Mutating an antibody against a plant MADS-box protein

The target was a MADS-box domain-containing protein from flowering plants (Magnoliopsida): MAGGGGGGGRGEGEGRAATGKRERIAIRRIDNLAARQVTFSKRRRGLFKKAEELSILCDAEVGLVVFSATGKLFQFASTRIR

The starting binder was an antibody Fv, with heavy and light variable domains: VH: QVQLVQSGAEVKKPGSSVKVSCKASGGSISSSIISWVRQAPGQGLEWMGWILALFRVINYAQKFQGRVIITADESSNTAYMELNSLKSEDTAVYYCAKNMIERLSPGIVEHESDLAIWGQGTMVTVSS VL: DIVLTQTPLSLPVSLGDQASISCRSSQSLLDDDGDDQLHWYLQKPGQSPKLLIYKASNRASGVPDRFSGSGSGTDFTLKISRVEAEDLGVYFCSQAGMDLRATFGAGTKLELK

Predicted complex (target, then binder):
């Protein structure tokens, strides 16, 4: 009983992925300053790592500039942009 | 060693414009922030703005917003500051300076707020 | 904007004296990495400013040991243990913590008595 999904869509409209579920993340400002700063550092490093991976794995030209809430300026540029 | 060499002194009439150049040698301006700071005679230092040429990110001091245009030409390794609608109080020495960077990994830098490399300054005199 | 207040504005000395210059910030300059984003510059007569001390206490390349910076948060001090003739000029403190938008203290003129 493989669910071979032949039916794609019919489109319709609000076309449904069958039982696929969309993951929802509630994004709101972190109120605790120390937690916000730690989260920024972790998320910034992850964002920059993904940018580097995209440039290398997919031969993409990627540039990033990020200003932190504390005024720091971080930059990434892939090789051909540099 | 990176060096910044600026264009020569200028005498201007009120209402005109001036464009000061800042040529880098010993390093590229593309991934650097070039800041502009002026000093009226006998006075302190006043930041005007900066440019990160690689991404054309520009930040102007509010006082100069609308009168200053900061640009860069990567092919000539030169940054420019143009100040329009000159007044006598714009008489000053105009400096370019390069912000320091910290390399966090290949291709990733943090731009620091300290200005370690300064041009020699360009005297702009505005008089009728 | 962050205001930096330097004292004194004029500091007359004899060669060999110890000199001390204060810079006070209207807001804390301590960043989330534990660095104080306060810098010191010396402008000798007829010259461009030159970086002496970055991040409150670190000497820039080529700066002699007689220069030291201290302080944290809002209060900072630059000390010269024995003033030499080449140290005369105007000292500026500076910060640029928000989006690298620089502000400078008014300057302290170190001059001979």
């Amino acid at each position: 009983m493989a669910g071979g999904g032949g039916g794609g869509g019919r489109g319709e409209g609000e076309g449904r992925a069958a039982t696929g579920k969309r993951e929802r993340i509630a994004i709101r400002r972190i109120d605790n300053l120390a937690a916000r700063q730690v989260t920024f550092s972790k998320r910034r490093r992850g964002l920059f790592k993904k940018a580097e991976e995209l440039s290398i794995l997919c031969d993409a030209e990627v540039g990033l500039v990020v200003f932190s809430a504390t005024g720091k300026l971080f930059q990434f540029a892939s090789t051909r942009i540099r | 060693q990176v060096q910044l060499v600026q264009s020569g002194a200028e005498v201007k009439k009120p209402g005109s414009s001036v464009k000061v150049s800042c040529k880098a040698s010993g390093g590229s301006i593309s991934s650097s922030i070039i800041s502009w700071v002026r000093q009226a005679p006998g006075q302190g230092l006043e930041w005007m703005g900066w440019i990160l040429a690689l991404f054309r990110v520009i930040n102007y001091a509010q006082k100069f917003q609308g009168r200053v245009i900061i640009t860069a030409d990567e092919s000539s390794n030169t940054a420019y500051m143009e100040l329009n609608s000159l007044k006598s109080e714009d008489t000053a020495v105009y400096y370019c300076a390069k912000n320091m960077i910290e390399r966090l990994s290949p291709g990733i830098v943090e731009h620091e707020s300290d200005l370690a490399i300064w041009g020699q300054g360009t005297m702009v005199t505005v008089s009728s | 904007d962050i205001v930096l207040t330097q004292t004194p504005l004029s500091l007359p000395v004899s060669l060999g004296d110890q000199a001390s210059i204060s810079c006070r910030s209207s807001q804390s300059l301590l960043d989330d990495d534990g660095d104080d984003q306060l810098h010191w510059y010396l402008q000798k007569p007829g010259q461009s400013p030159k970086l002496l001390i970055y991040k409150a206490s670190n000497r820039a390349s080529g700066v002699p040991d007689r220069f030291s910076g201290s302080g944290s948060g809002t209060d900072f001090t630059l000390k010269i243990s024995r003033v030499e003739a080449e140290d005369l000029g105007v000292y500026f403190c500076s910060q640029a913590g928000m989006d690298l938008r620089a502000t400078f203290g008014a300057g302290t003129k170190l001059e001979l008595k």

The site centred on the target's strands, around Val65, Phe67 and the run from Lys72 to Ala77, with helical residues such as Gln37, Phe48 and Ile81 nearby. The antibody's heavy CDR3 paired with that run through backbone hydrogen bonds, heavy CDR2 covered Val65 and Phe67, and an acidic light CDR1 faced Lys72.

Every structure and outcome here was computed from models of the complex, and none was measured. Residues are numbered sequentially along each chain, and the antibody's are marked heavy or light. Each design was built on the best one so far, the reference, and compared with it.

1. Heavy H111K replaced a CDR3 histidine that lay against target Leu73 and Gln75, pairing with the backbone of the first and hydrogen-bonding to the second. The design underperformed the reference in silico. No reliable binding pose emerged, so one can only suppose that a flexible, charged lysine was a poor substitute for the compact ring.

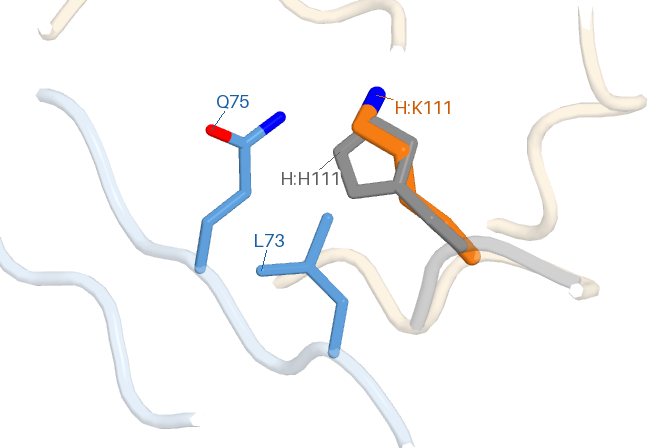
Heavy H111K beside target Leu73 and Gln75, with the old side chain in gray, the new one in orange and the target's residues in blue. Throughout, dashed lines are the polar contacts of just the one model drawn; the text counts only contacts that most of the models share.

2. Light D32E lengthened a CDR1 aspartate that touched target Gln37 and formed a salt bridge with Lys72. In silico, it ran level with the reference. Glutamate stayed against Gln37 and exchanged the salt bridge for a hydrogen bond to target Thr70, plausibly an even trade. The aspartate was kept.

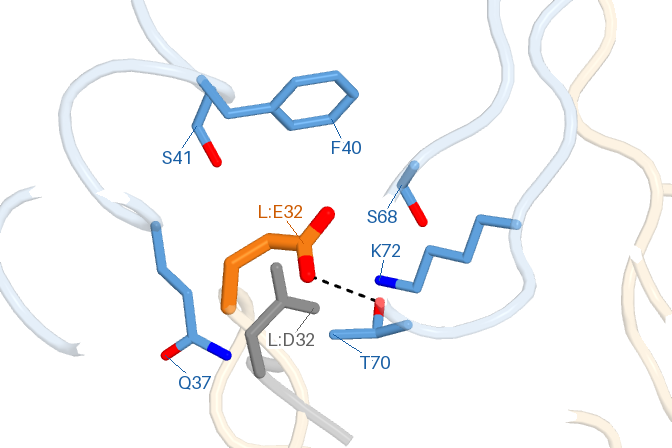
Light D32E with target residues including Gln37, Thr70 and Lys72.

3. Light M98Q put a polar side chain in place of a CDR3 methionine that only grazed target Ala69 and Gly71. The computed result was about the same, and the reference stood. Glutamine just brushed Gly71, so neither side chain seemed to contribute much in this setting.

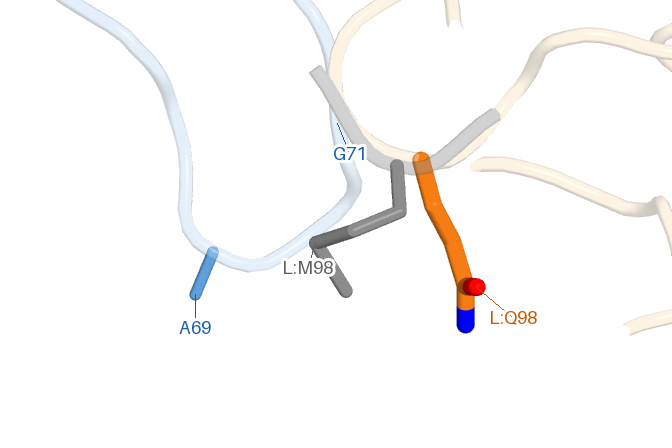
Light M98Q near target Ala69 and Gly71.

4. Heavy W50I shrank a CDR2 tryptophan that rested on target Phe67. This design underperformed in silico and could not be placed on the target with confidence. Isoleucine is also hydrophobic, but it probably lacked the reach and broad aromatic face needed to meet the phenylalanine.

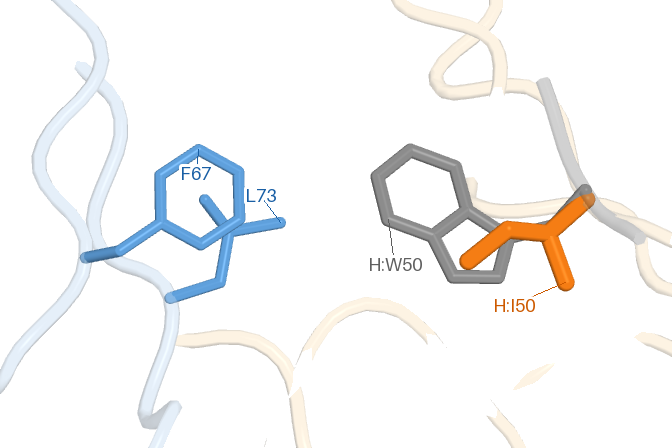
Heavy W50I with target Phe67 and Leu73.

5. Heavy V57L added a carbon to another CDR2 residue in contact with target Phe67. It roughly matched the reference in silico and was not carried forward. Leucine leaned on target Val65 instead, while light Asp32 gained a hydrogen bond to target Thr70. One hydrophobic contact apparently stood in for another.

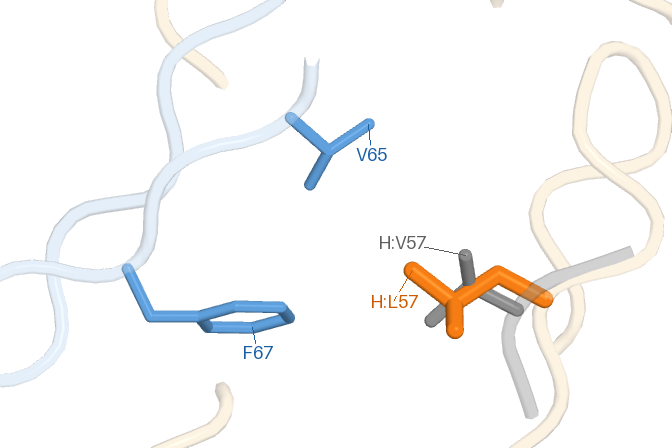
Heavy V57L with target Val65 and Phe67.

6. Heavy G107F gave a large ring to a CDR3 glycine whose backbone hydrogen-bonded to that of target Ala77. Performance in silico hardly changed, so glycine stayed. Phenylalanine preserved the bond and spread over target Glu52, Phe76, Ala77 and Ser78. Costs elsewhere may have cancelled the gain: light CDR1 lost contacts with target Lys72, heavy Leu104 left target Phe74, and heavy Arg103 came near the like-charged target Arg82.

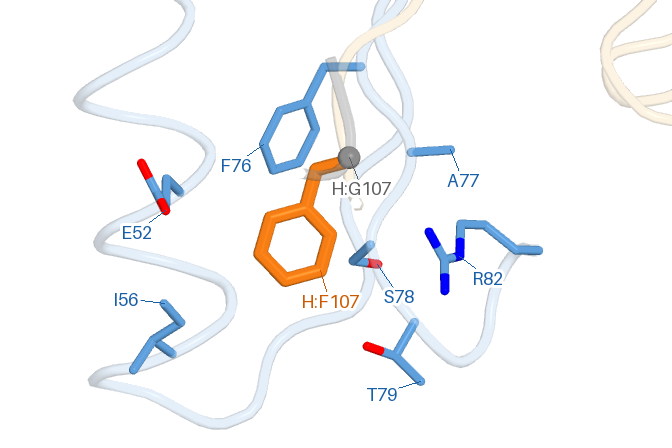
Heavy G107F among target residues including Glu52, Phe76, Ala77 and Ser78.

7. Heavy L104Y swapped a CDR3 leucine lying against target Phe74 for tyrosine. The result was a near tie in silico, leaving the reference in place. Tyrosine found no lasting contact and heavy Val57 lost target Phe67, but heavy Ser105 gained a hydrogen bond to target Glu52. Either that bond compensated or the leucine's contact mattered little.

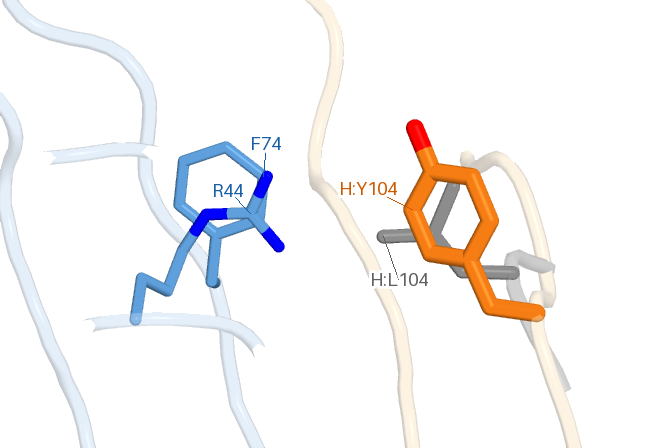
Heavy L104Y with target Arg44 and Phe74.

8. Heavy I108A trimmed a CDR3 isoleucine that contacted target Phe48 and Phe76. The design outperformed the reference in silico by a wide margin and took its place. Alanine retained only Phe48, while heavy Phe55 gained contact with target Ile81. The smaller side chain may have let the antibody settle more comfortably, though the contacts alone did not explain so large a gain.

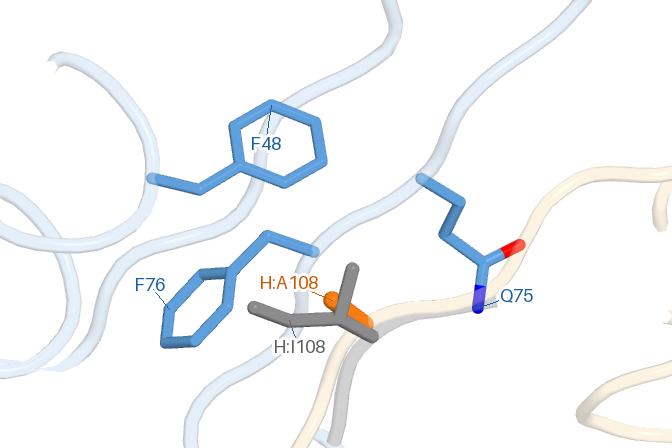
Heavy I108A with target Phe48, Gln75 and Phe76.

9. Heavy L52F, made with heavy Ala108 now in place, enlarged a CDR2 leucine that touched target Gln75. It underperformed badly in silico. Phenylalanine kept Gln75 and reached target Val65, while heavy Phe55 gained target Leu64 and lost Ile81. The added bulk may have nudged that neighbour out of a better position.

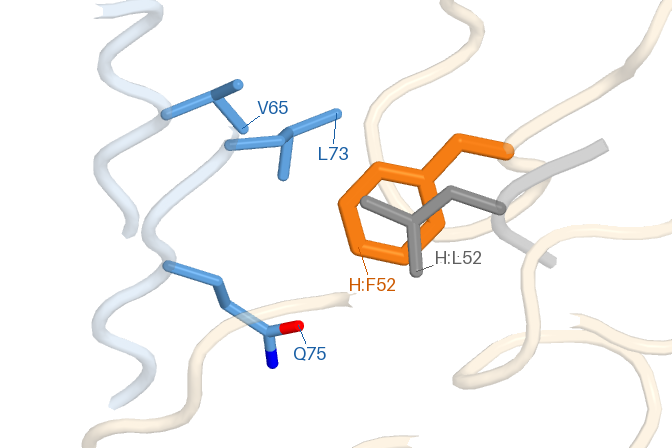
Heavy L52F with target Val65, Leu73 and Gln75.

10. Heavy G107Q placed glutamine at the CDR3 glycine paired with the backbone of target Ala77. In silico, the design underperformed the reference. The backbone bond survived, and both the glutamine and heavy Ala108 now met target Phe76. As with phenylalanine on the earlier reference, extra contact here brought no benefit, perhaps because the loop sat best with little bulk near Phe76.

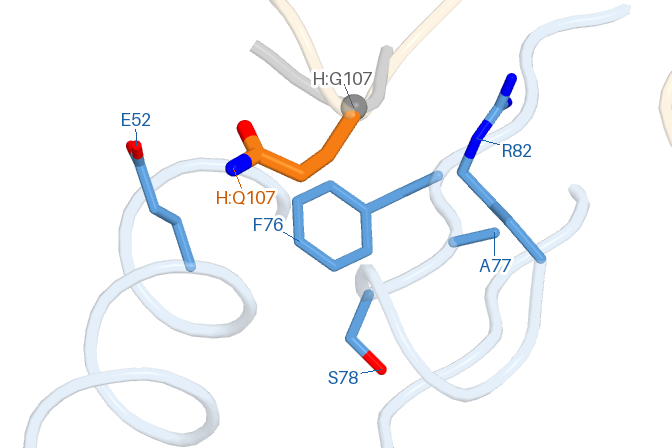
Heavy G107Q with target residues including Glu52, Phe76 and Ala77.

11. Heavy E110P changed a CDR3 glutamate that, in the current reference, rested against target Phe74. The design underperformed severely in silico, with no trustworthy model of the bound state. This position lay between heavy Val109 and His111, both paired with the target's backbone. Proline probably distorted that pairing, and it also removed a negative charge near target Lys72.

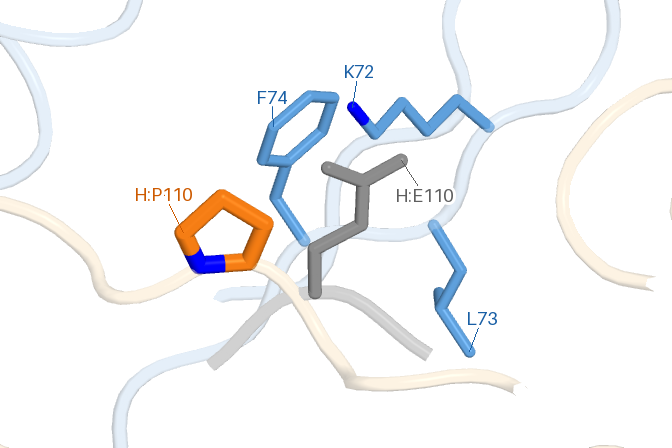
Heavy E110P with target Lys72, Leu73 and Phe74.

12. Heavy E110M replaced the same glutamate beside target Phe74 with a flexible, uncharged side chain. It too fell far short of the reference in silico. Methionine touched both target Lys72 and Phe74, but heavy Trp50, light Asp31 and light Asp99 lost their packing against target Leu73, Lys72 and Phe67, respectively. Since methionine suits a strand well, the missing charge was a likely cause.

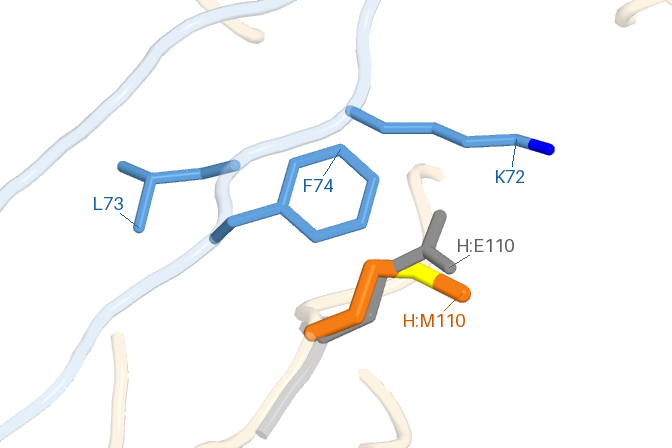
Heavy E110M with target Lys72, Leu73 and Phe74.

13. Heavy H111S put a small polar residue in place of the CDR3 histidine that engaged target Leu73 and Gln75. This mutation underperformed by a large margin in silico. Serine held on to Leu73, backbone bond included, but lost Gln75 entirely. Heavy Phe55 also left target Gln75 and Ile81, and a new hydrogen bond from heavy Ser31 to Gln75 evidently did not make up for it. Together with the lysine result, this suggested a need for histidine's particular shape and hydrogen bonding.

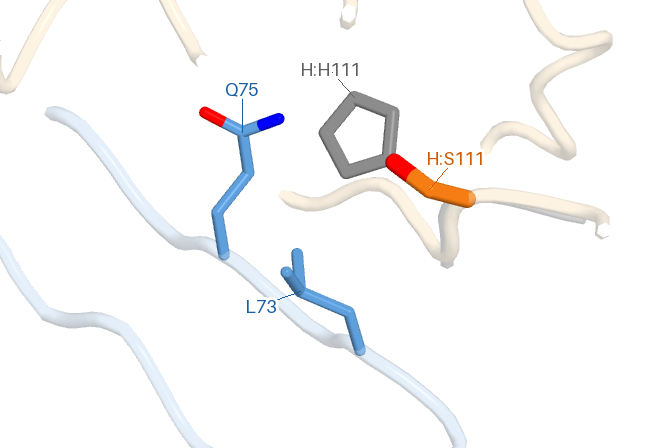
Heavy H111S with target Leu73 and Gln75.

14. Light D32N neutralized the CDR1 aspartate, which by now touched target Gln37, hydrogen-bonded to Thr70 and formed a salt bridge with Lys72. The design underperformed in silico. Asparagine hydrogen-bonded to Gln37 but gave up Thr70 and Lys72. Glutamate had earlier lost the salt bridge without harm, so the difference may have been the negative charge itself or the bond to Thr70.

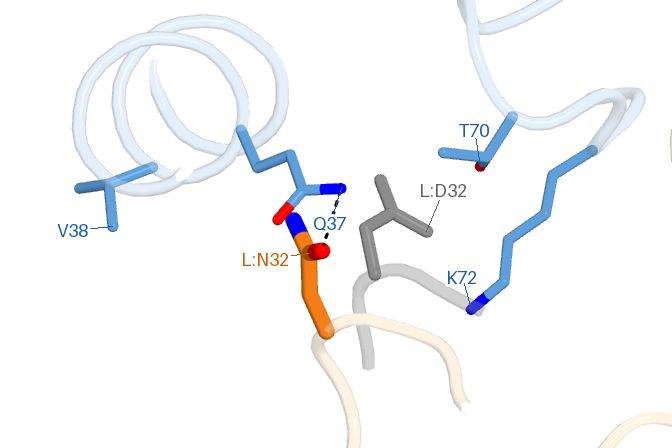
Light D32N with target Gln37, Val38, Thr70 and Lys72.

15. Light G97M added a side chain to a CDR3 glycine that only skimmed target Thr70, Gly71 and Lys72. It outperformed the reference in silico and was kept. Methionine made just glancing contact with Thr70 and Gly71, so direct contacts did not explain the gain. An effect on the loop's shape was one possibility.

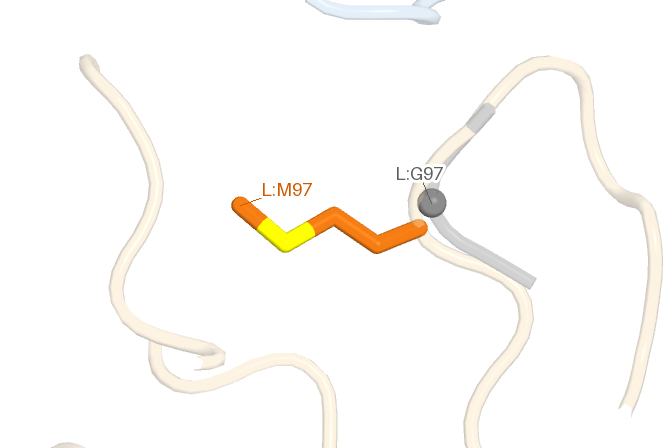
Light G97M, with no target residue close enough to be drawn.

The best design overall carried heavy I108A/light G97M and far outperformed the starting antibody in silico, with a confidently predicted interface: VH: QVQLVQSGAEVKKPGSSVKVSCKASGGSISSSIISWVRQAPGQGLEWMGWILALFRVINYAQKFQGRVIITADESSNTAYMELNSLKSEDTAVYYCAKNMIERLSPGAVEHESDLAIWGQGTMVTVSS VL: DIVLTQTPLSLPVSLGDQASISCRSSQSLLDDDGDDQLHWYLQKPGQSPKLLIYKASNRASGVPDRFSGSGSGTDFTLKISRVEAEDLGVYFCSQAMMDLRATFGAGTKLELK

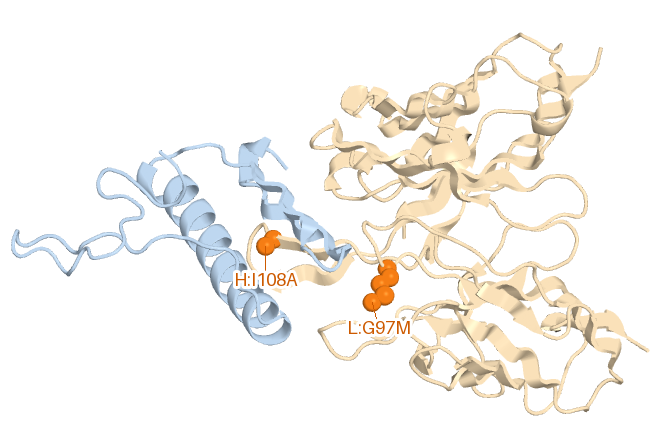
The final complex, with the target in pale blue, the binder in pale orange and the side chains changed by heavy I108A/light G97M as orange spheres.

For this target, the predictions favor a heavy CDR3 that runs along the exposed strand, with heavy Gly107, Val109 and His111 bonded to the backbones of target Ala77, Gln75 and Leu73. Among the residues tried, they favor histidine at heavy 111 to engage Gln75, glutamate at heavy 110 beside target Lys72 and Phe74, and a small alanine at heavy 108 against target Phe48.

Around that core, they favor aromatic heavy Trp50 and Phe55 over the hydrophobic surface of target Val65, Phe67, Leu73 and Ile81, and acidic residues at light 31 to 33 near target Lys72 and Thr70. Methionine is preferred to glycine at light 97, while heavy 57, heavy 104 and light 98 each tolerated the one substitution tried.

The predictions argue against proline in the paired strand, removing the charge at heavy 110 or light 32, shrinking heavy Trp50 and enlarging heavy Leu52. Extra contact alone was a poor guide: larger side chains at heavy 52 and 107 touched more of the target without improving predicted binding.